Changing a minibinder against DnaJ

The target is the molecular chaperone DnaJ from Luteibacter rhizovicinus.

Target sequence: MLNAKNCRFDIGSGGIPDIVATDVAAALGMVAAGIGREVLCRVWWPDGAKLSKDQLNDMVDALMRDEWAKREASMLDGLLAIATRGSRGQGAYATAHANRWPRLVITERGLTTLAEGYGKVRTAVLNELASAGLCPYCAGRGMTANTMGVYKTCAECTGAGHLRLSDRGRAELAGFSWKTYREGWATVYDWTFQRCTDDLHQAERQFQHALT

Starting binder: SRIRELLAAFFKGMKSGNPDIDRLSYLLEEIKKEYNKGDYDPEIKELVDFAVFYGFRKKEKRKR

Computed backbone of the complex, before any changes:
């Protein structure tokens, strides 16, 4: 969830007049490289973006791959608990099973992320963060200014700067049928979106700190 | 029970960062032998199905 702090960096549209392009460039130099910085730039300062589309995709894919591995490890713990403790292990197993992500396709060369669904989630999450989820009424600023230059909190997003897509909207954005999304991919999307949002918020804090 | 002991050893071995492929293969074969001796409930069948899934993947990696 983007917060209202994103909206204070409205350069060139009648926003905060003390922030100029050279200040933005210097502040971006202080933001740690990564998913958060790249998303921040793509929303506000496209010329500041430094990663290719493929490089950003690879970073998000790596996050999903790492989380999948953690959930599979929990699944093995649950299987072990049932094997050793029977009914006393059912709680751990049930939790791990409920939290399991769609299995990766195993190839002759080893375990790979070949399921088309993971790529669909990655692409949709980045689109929601950088475009489809931005509040259209304030263009992600969280605030609006009248012709007199007075800033007010955006009434439509209440300062958040974004409007979370519905689960059906997310399924559509990613190109899933509702059934496929609901049955397997919603939890992948939710986790990935939150994880990338955390990186974005960190980048925003670093950027804001660099401006002061 | 013996099949539970075999399954526990197998899943514990699978958690290793450097699993002993020969031992895991041995355990999987013993699990299959024990499973074929009787009618086990759905819980045991599910565990065996997971063990076979993980074992299939390991066998592929041993081939040159």
């Amino acid at each position: 969830m983007l917060n209202a702090k994103n909206c204070r960096f409205d350069i060139g549209s009648g926003g905060i007049p003390d922030i100029v392009a050279t200040d933005v460039a210097a502040a971006l130099g202080m933001v740690a490289a990564g998913i958060g910085r790249e998303v921040l730039c793509r929303v506000w300062w496209p010329d500041g973006a430094k990663l290719s589309k493929d490089q950003l995709n690879d970073m998000v894919d790596a996050l999903m791959r790492d989380e999948w591995a953690k959930r599979e490890a929990s699944m093995l713990d649950g299987l072990l608990a049932i094997a050793t403790r029977g009914s006393r292990g059912q709680g751990a197993y049930a939790t791990a099973h409920a939290n399991r992500w769609p299995r990766l396709v195993i190839t002759e060369r080893g375990l790979t992320t070949l399921a088309e669904g993971y790529g669909k989630v990655r692409t949709a999450v980045l689109n929601e963060l950088a475009s489809a989820g931005l509040c259209p009424y304030c263009a992600g600023r969280g605030m609006t200014a009248n012709t007199m230059g007075v800033y007010k909190t955006c009434a439509e997003c209440t300062g958040a700067g974004h409007l979370r897509l519905s689960d059906r909207g997310r399924a559509e954005l990613a190109g899933f049928s509702w059934k496929t999304y609901r049955e397997g991919w919603a939890t992948v999307y939710d986790w990935t979106f939150q994880r990338c949002t955390d990186d974005l918020h960190q980048a925003e804090r670093q950027f804001q700190h660099a401006l002061t | 029970s013996r099949i539970r002991e075999l399954l526990a050893a197998f899943f514990k071995g699978m958690k290793s960062g450097n699993p002993d492929i020969d031992r895991l293969s041995y355990l999987l074969e013993e699990i299959k032998k024990e499973y074929n001796k009787g009618d086990y409930d759905p819980e045991i069948k599910e565990l065996v199905d997971f063990a076979v899934f993980y074992g299939f993947r390991k066998k592929e990696k041993r081939k040159r």

All structures and binding effects here are computed predictions; none is measured.

1. Q: Is K12E + R57L beneficial, detrimental or neutral? A: Detrimental, as predicted against the starting design, which remains the current lead. The binder's Lys12 (helix 1) rests on the target's Leu80, and its Arg57 (helix 3) on the target's Ile106. The variant cannot be placed reliably, so neither change can be singled out.

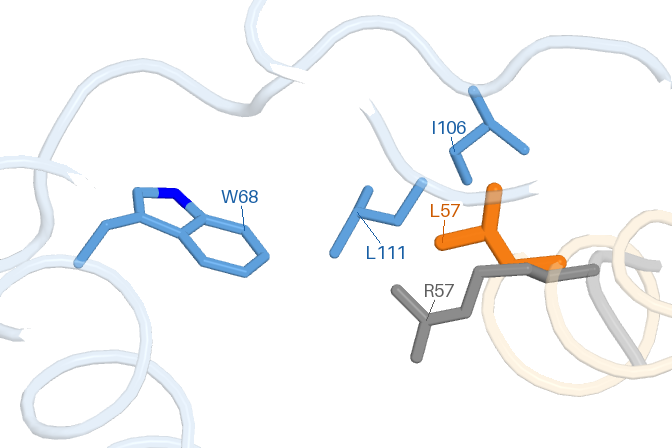
R57L overlaid on the earlier pose near Trp68, Ile106 and Leu111, with the old side chain gray, the new one orange and target residues blue. Throughout, dashed lines are the polar contacts of just the one model drawn; a bond that most other predictions lack is treated as absent in the text.

2. Q: Suppose someone swaps in F11R + F53D + E60Q. Is that an upgrade? A: No, a large predicted downgrade. The binder's Phe11 lies against the target's Leu79 and Leu80, Phe53 against its Arg103, and Glu60 just grazes its Glu108. No dependable pose emerges, perhaps because charges replace two interface rings.

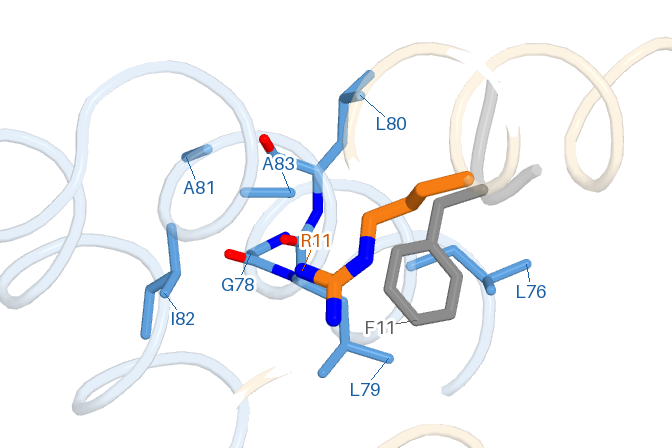
F11R overlaid on the earlier pose near target Leu76, Leu79 and Leu80.

3. Q: R4W + K15F + F53E: good idea or bad? A: Bad idea; predicted binding drops sharply. The changes remove Arg4's hydrogen bond to the backbone of target Ile82, Lys15's salt bridge with target Asp77 and Phe53's ring against target Arg103. The docking becomes uncertain, and any of these could be responsible.

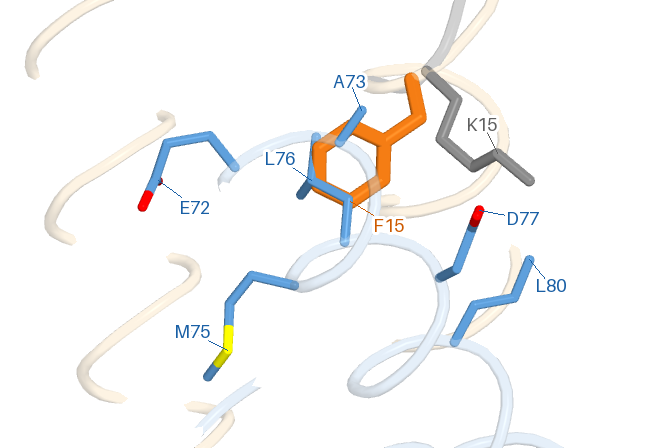
K15F overlaid on the earlier pose near target Leu76, Asp77 and Leu80.

4. Q: Would I regret ordering F53Y + R57L? A: No, predicted binding improves, and this becomes the current lead. Tyr53 keeps the contact with target Arg103, reaches Ile106 and hydrogen-bonds to the backbone of Leu104. Position 57 trades the target's Ile106 for its Trp68 and Thr112. The binder's Tyr54, Phe56 and Glu60 also gain contacts, suggesting that helix 3 sits more snugly.

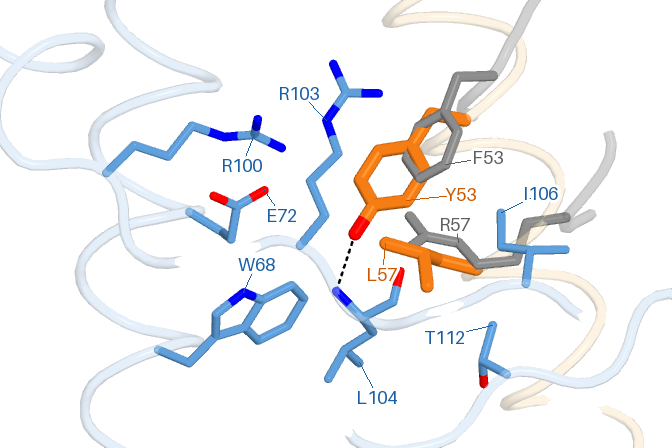
F53Y + R57L with target Trp68, Arg103, Leu104, Ile106 and Thr112.

5. Q: Is the effect of E46D positive, negative or null? A: Null, by prediction, and the current lead stays. Glu46, on helix 3, hydrogen-bonds to the target's Tyr93, while the shorter aspartate hardly reaches it. That bond apparently contributes little.

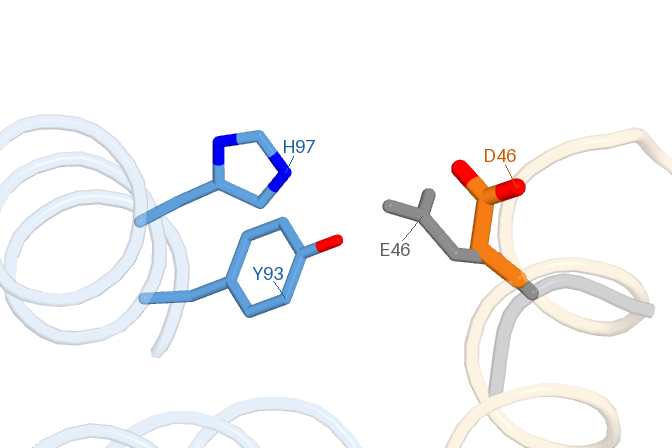
E46D with target Tyr93 and His97.

6. Q: Is Y53F an improvement over the current lead? A: No, a predicted step backward. Phenylalanine still meets the target's Arg103 but loses Ile106 and the bond to Leu104's backbone. Only a hydroxyl differs, so that group probably anchors the ring to this target loop.

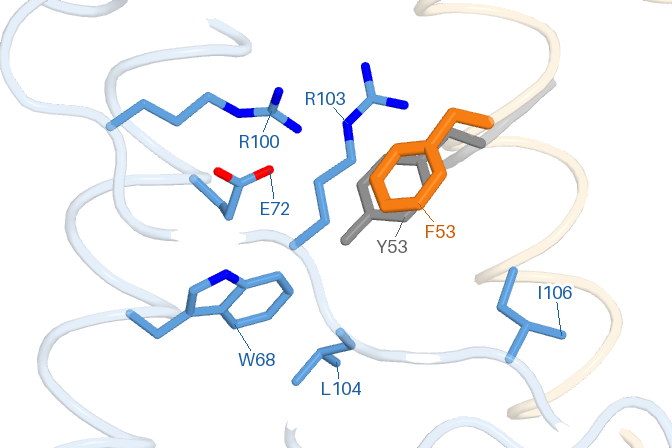
Y53F with target Arg103, Leu104 and Ile106.

7. Q: Which label fits A8E + F50L: beneficial, detrimental or neutral? A: Strongly detrimental, in the prediction. Ala8, on helix 1, brushes the target's Leu80, Ala83 and Thr84, and Phe50, on helix 3, covers its Met75, Leu79 and Arg100. The variant finds no settled placement. Glutamate may crowd the helices, or the ring may be missed.

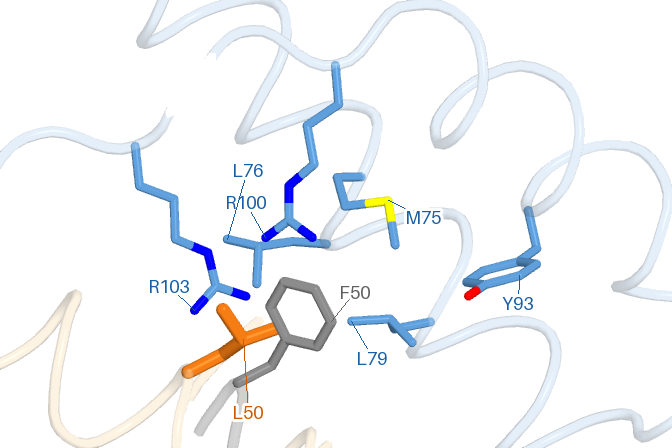
F50L with target Met75, Leu79 and Arg100.

8. Q: Would swapping in F11P + F50D + Y53V be an upgrade? A: No, a steep predicted downgrade, with no trustworthy pose. Three rings go at once: Phe11 from the target's Leu79 and Leu80, Phe50 from its Met75, Leu79 and Arg100, and Tyr53 from the loop around its Leu104. Proline may also distort helix 1, but the effects cannot be separated.

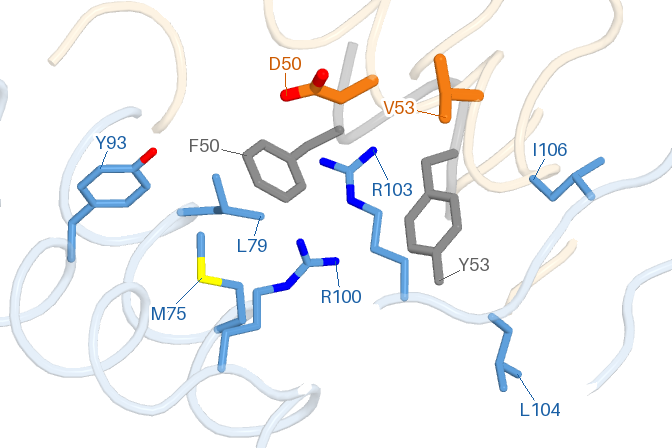
F50D + Y53V overlaid on the earlier pose near target Leu79, Arg100, Arg103 and Ile106.

9. Q: How about F11L, good idea or bad? A: Bad idea; computed affinity falls a long way. Leucine is hydrophobic too, yet without Phe11 against the target's Leu79 and Leu80 the binder has no clear docking position. The patch seems to need a larger, flatter side chain.

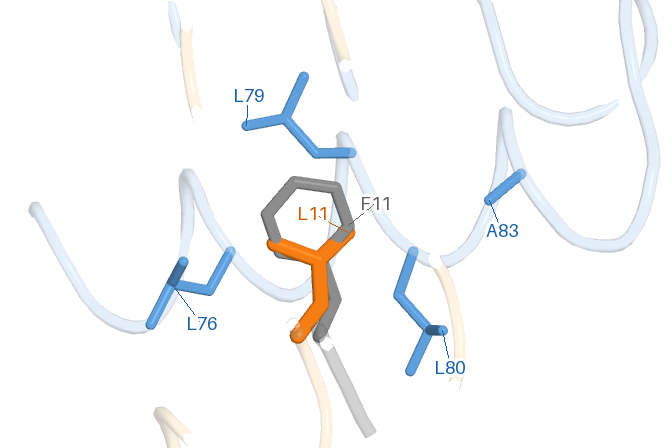
F11L with target Leu76, Leu79 and Leu80.

10. Q: Is F50L something I'd regret ordering? A: Probably; predicted binding gets much worse. Even without A8E, this change leaves the pose uncertain. Leucine presumably cannot span the target's Met75, Leu79 and Arg100 as the ring does, and it offers the arginine nothing in return.

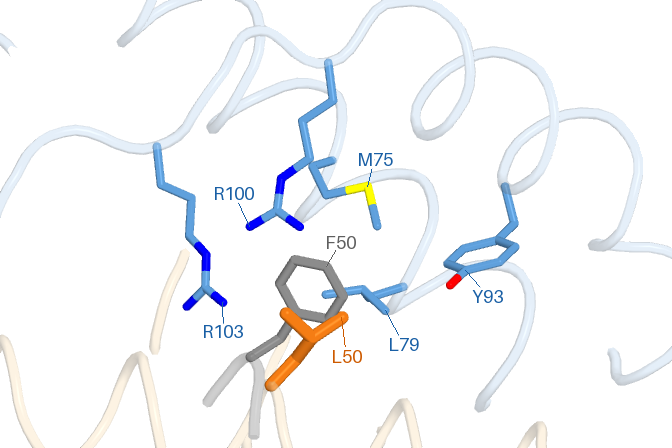
F50L with target Met75, Leu79, Tyr93 and Arg100.

11. Q: Does E46L have a positive, negative or null effect? A: Positive, as modelled, making it the current lead. Leucine replaces the hydrogen bond to target Tyr93 with nonpolar contact, which may suit that ring better. The binder's Lys15 gains target Leu76, and its Glu43 gains target Gly86 and Gln90, although binder Phe56, Leu57 and Glu60 each lose a contact.

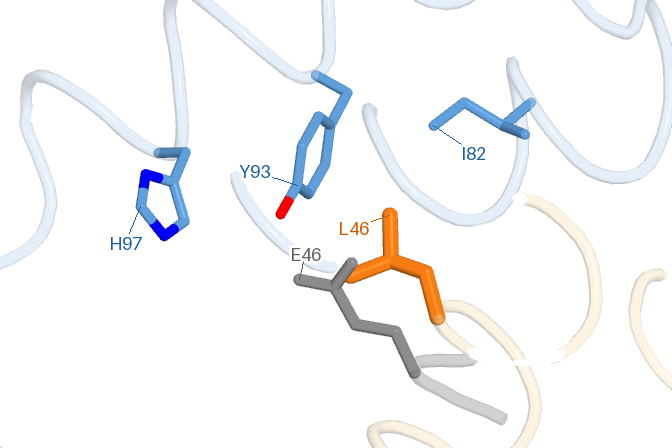
E46L with target Ile82, Tyr93 and His97.

12. Q: Does F11M improve on the current lead? A: No, it is a long step backward in predicted binding, and no reliable complex forms. Flexible methionine does no better than leucine at replacing the ring on the target's Leu79 and Leu80, suggesting that shape matters as well as hydrophobicity.

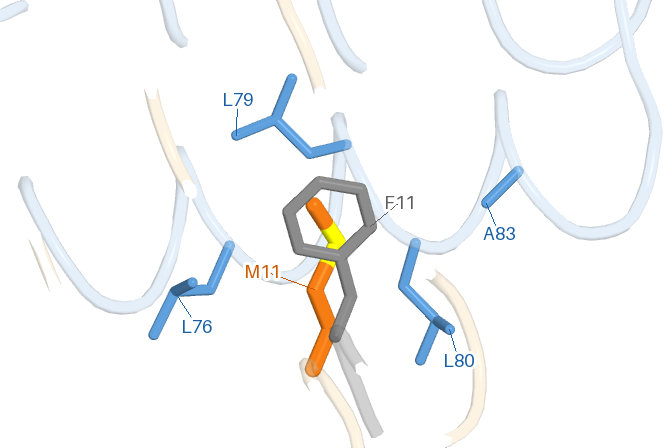
F11M with target Leu76, Leu79 and Leu80.

13. Q: Beneficial, detrimental or neutral: what is R4N + E43R? A: Heavily detrimental, by prediction. Arg4 hydrogen-bonds to the backbone of target Ile82, while Glu43 touches the target's Ile82 and Gly86 and hydrogen-bonds to its Gln90. Shortening one and reversing the other's charge leaves the placement in doubt, with neither change isolated.

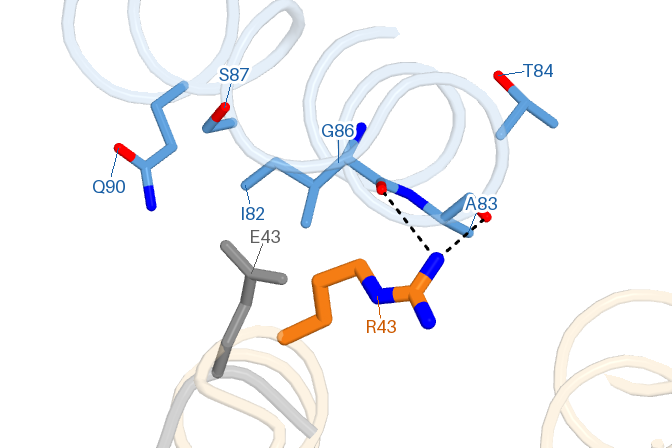
E43R with target Ile82, Gly86 and Gln90.

14. Q: Suppose M14T + F50P + L57V goes in. Is that an upgrade? A: No, a major predicted downgrade. Thr14 keeps methionine's contact with target Leu76, and Val57 loses leucine's faint touch on target Arg103. Pro50 holds the target's Leu79 but gives up its Met75 and Tyr93. Proline within helix 3 is a plausible cause, though it is not tested alone.

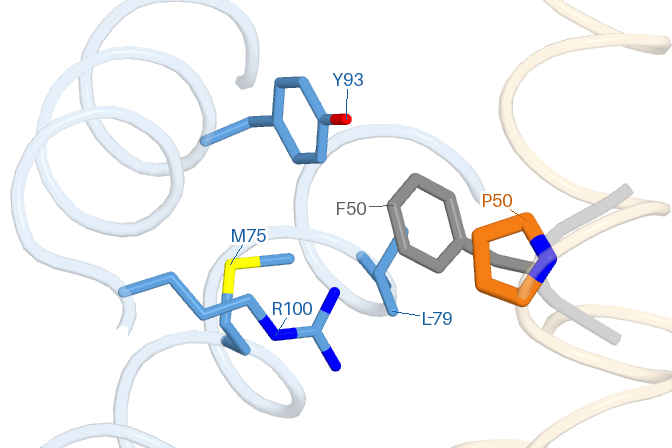
F50P with target Met75, Leu79 and Tyr93.

15. Q: And F50D, good idea or bad? A: Good idea; predicted affinity rises, giving a new current lead. Aspartate keeps the target's Leu79, gives up its Met75 and Tyr93, and forms salt bridges with its Arg100 and Arg103. Charge pairing apparently repays the loss of the ring, as leucine could not. Binder Phe56 and Leu57 regain contacts, while Leu46 leaves target Tyr93 and Glu43 leaves target Gly86 and Gln90. The same change appears in design 8, where its companions may mask the benefit.

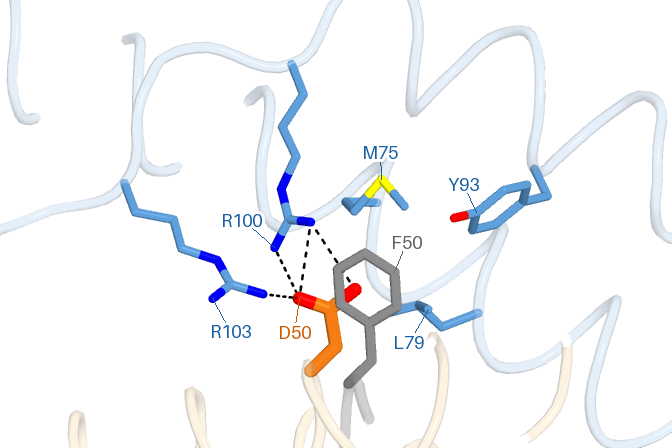
F50D with target Leu79, Arg100 and Arg103.

16. Q: Would I regret ordering R4M + I44V + F56Q? A: No, modelled binding improves, and all three enter the current lead. Met4 exchanges arginine's bond to the backbone of target Ile82 for contact with target Ala83. Position 44 has no stable target contact either way, and Gln56 touches target Ile106 as phenylalanine did. Binder Leu57 moves from target Thr112 to Ile106, while binder Glu43 and Leu47 each lose a contact. The contacts do not clearly explain the gain.

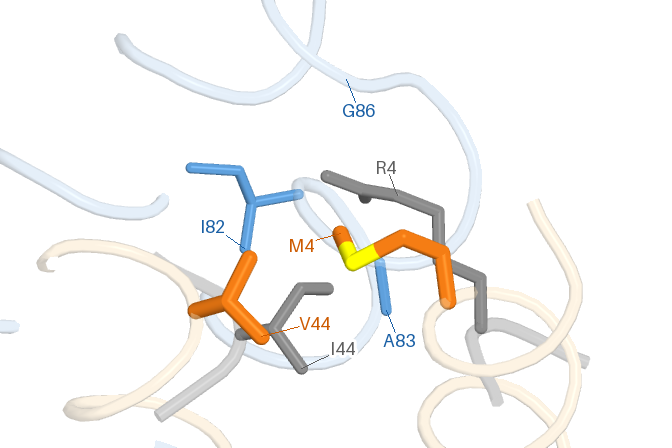
R4M + I44V with target Ile82, Ala83 and Gly86.

17. Q: Is the effect of D50W + Y53Q + Q56F positive, negative or null? A: Negative, in the prediction. The pose shifts, with Trp50 spreading over the target's Met75, Leu79, His97 and Arg100 and hydrogen-bonding to its Tyr93. Both of Asp50's salt bridges vanish, however, and neither Gln53 nor Phe56 keeps hold of the target. The broader contact at position 50 seems not to make up for those losses.

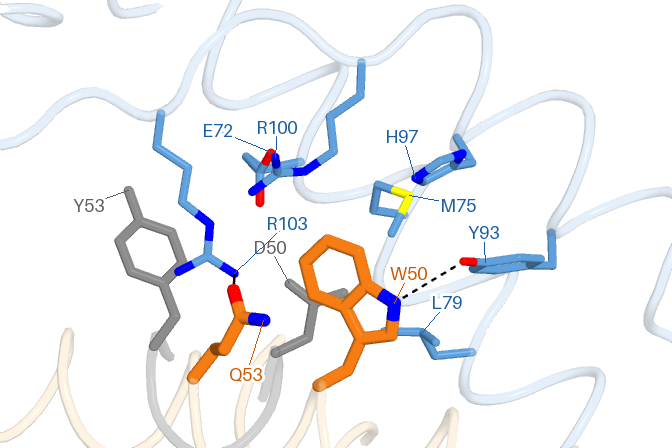
D50W + Y53Q with target Met75, Leu79, Tyr93, His97, Arg100 and Arg103.

18. Q: Is F11Y an improvement over the current lead? A: No, it is predicted to be a step backward. Tyrosine meets the same target residues, Leu76, Leu79 and Leu80, and binder Ala8 and Lys15 even gain contacts, so the contacts alone do not explain the drop. A hydroxyl may be costly to bury among leucines.

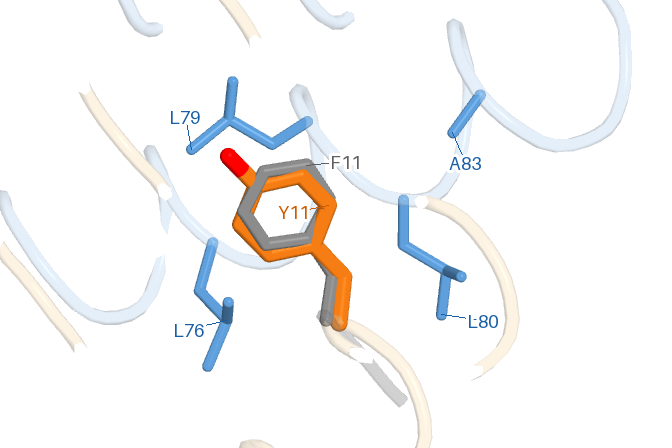
F11Y with target Leu76, Leu79 and Leu80.

The best overall is design 16, which carries R4M + I44V + E46L + F50D + F53Y + F56Q + R57L. It is predicted to bind far better than the starting design, with a confidently modelled interface.

Final binder: SRIMELLAAFFKGMKSGNPDIDRLSYLLEEIKKEYNKGDYDPEVKLLVDDAVYYGQLKKEKRKR

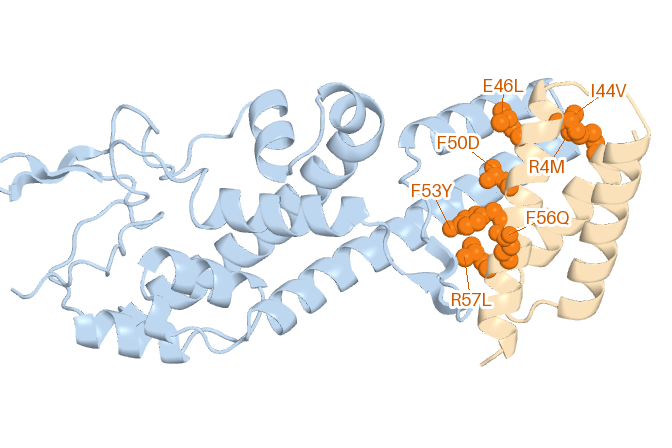
The final complex, with the target pale blue, the binder pale orange and side chains that differ from the start as orange spheres.

The predictions favor a binder that covers the target's hydrophobic helix face and makes specific polar contacts beside it. On the binder, position 11 does best as phenylalanine, against target Leu76, Leu79 and Leu80. Position 50 favors aspartate, paired with target Arg100 and Arg103, and position 53 favors tyrosine, whose hydroxyl reaches the backbone of target Leu104. Leucine is preferred to an acid at position 46, although its contact with target Tyr93 does not persist.

Supporting contacts, none tested by a single change, include binder Met4 and Ala8 on target Ala83, Lys15 with target Asp77, Leu47 on target Leu79 and Ile82, Tyr54 with target Glu72, and Gln56 and Leu57 on target Ile106.

The predictions argue against leucine, methionine or tyrosine at position 11, leucine at 50 and phenylalanine at 53. Both designs that put proline into a binder helix also fare badly, though each carries other changes.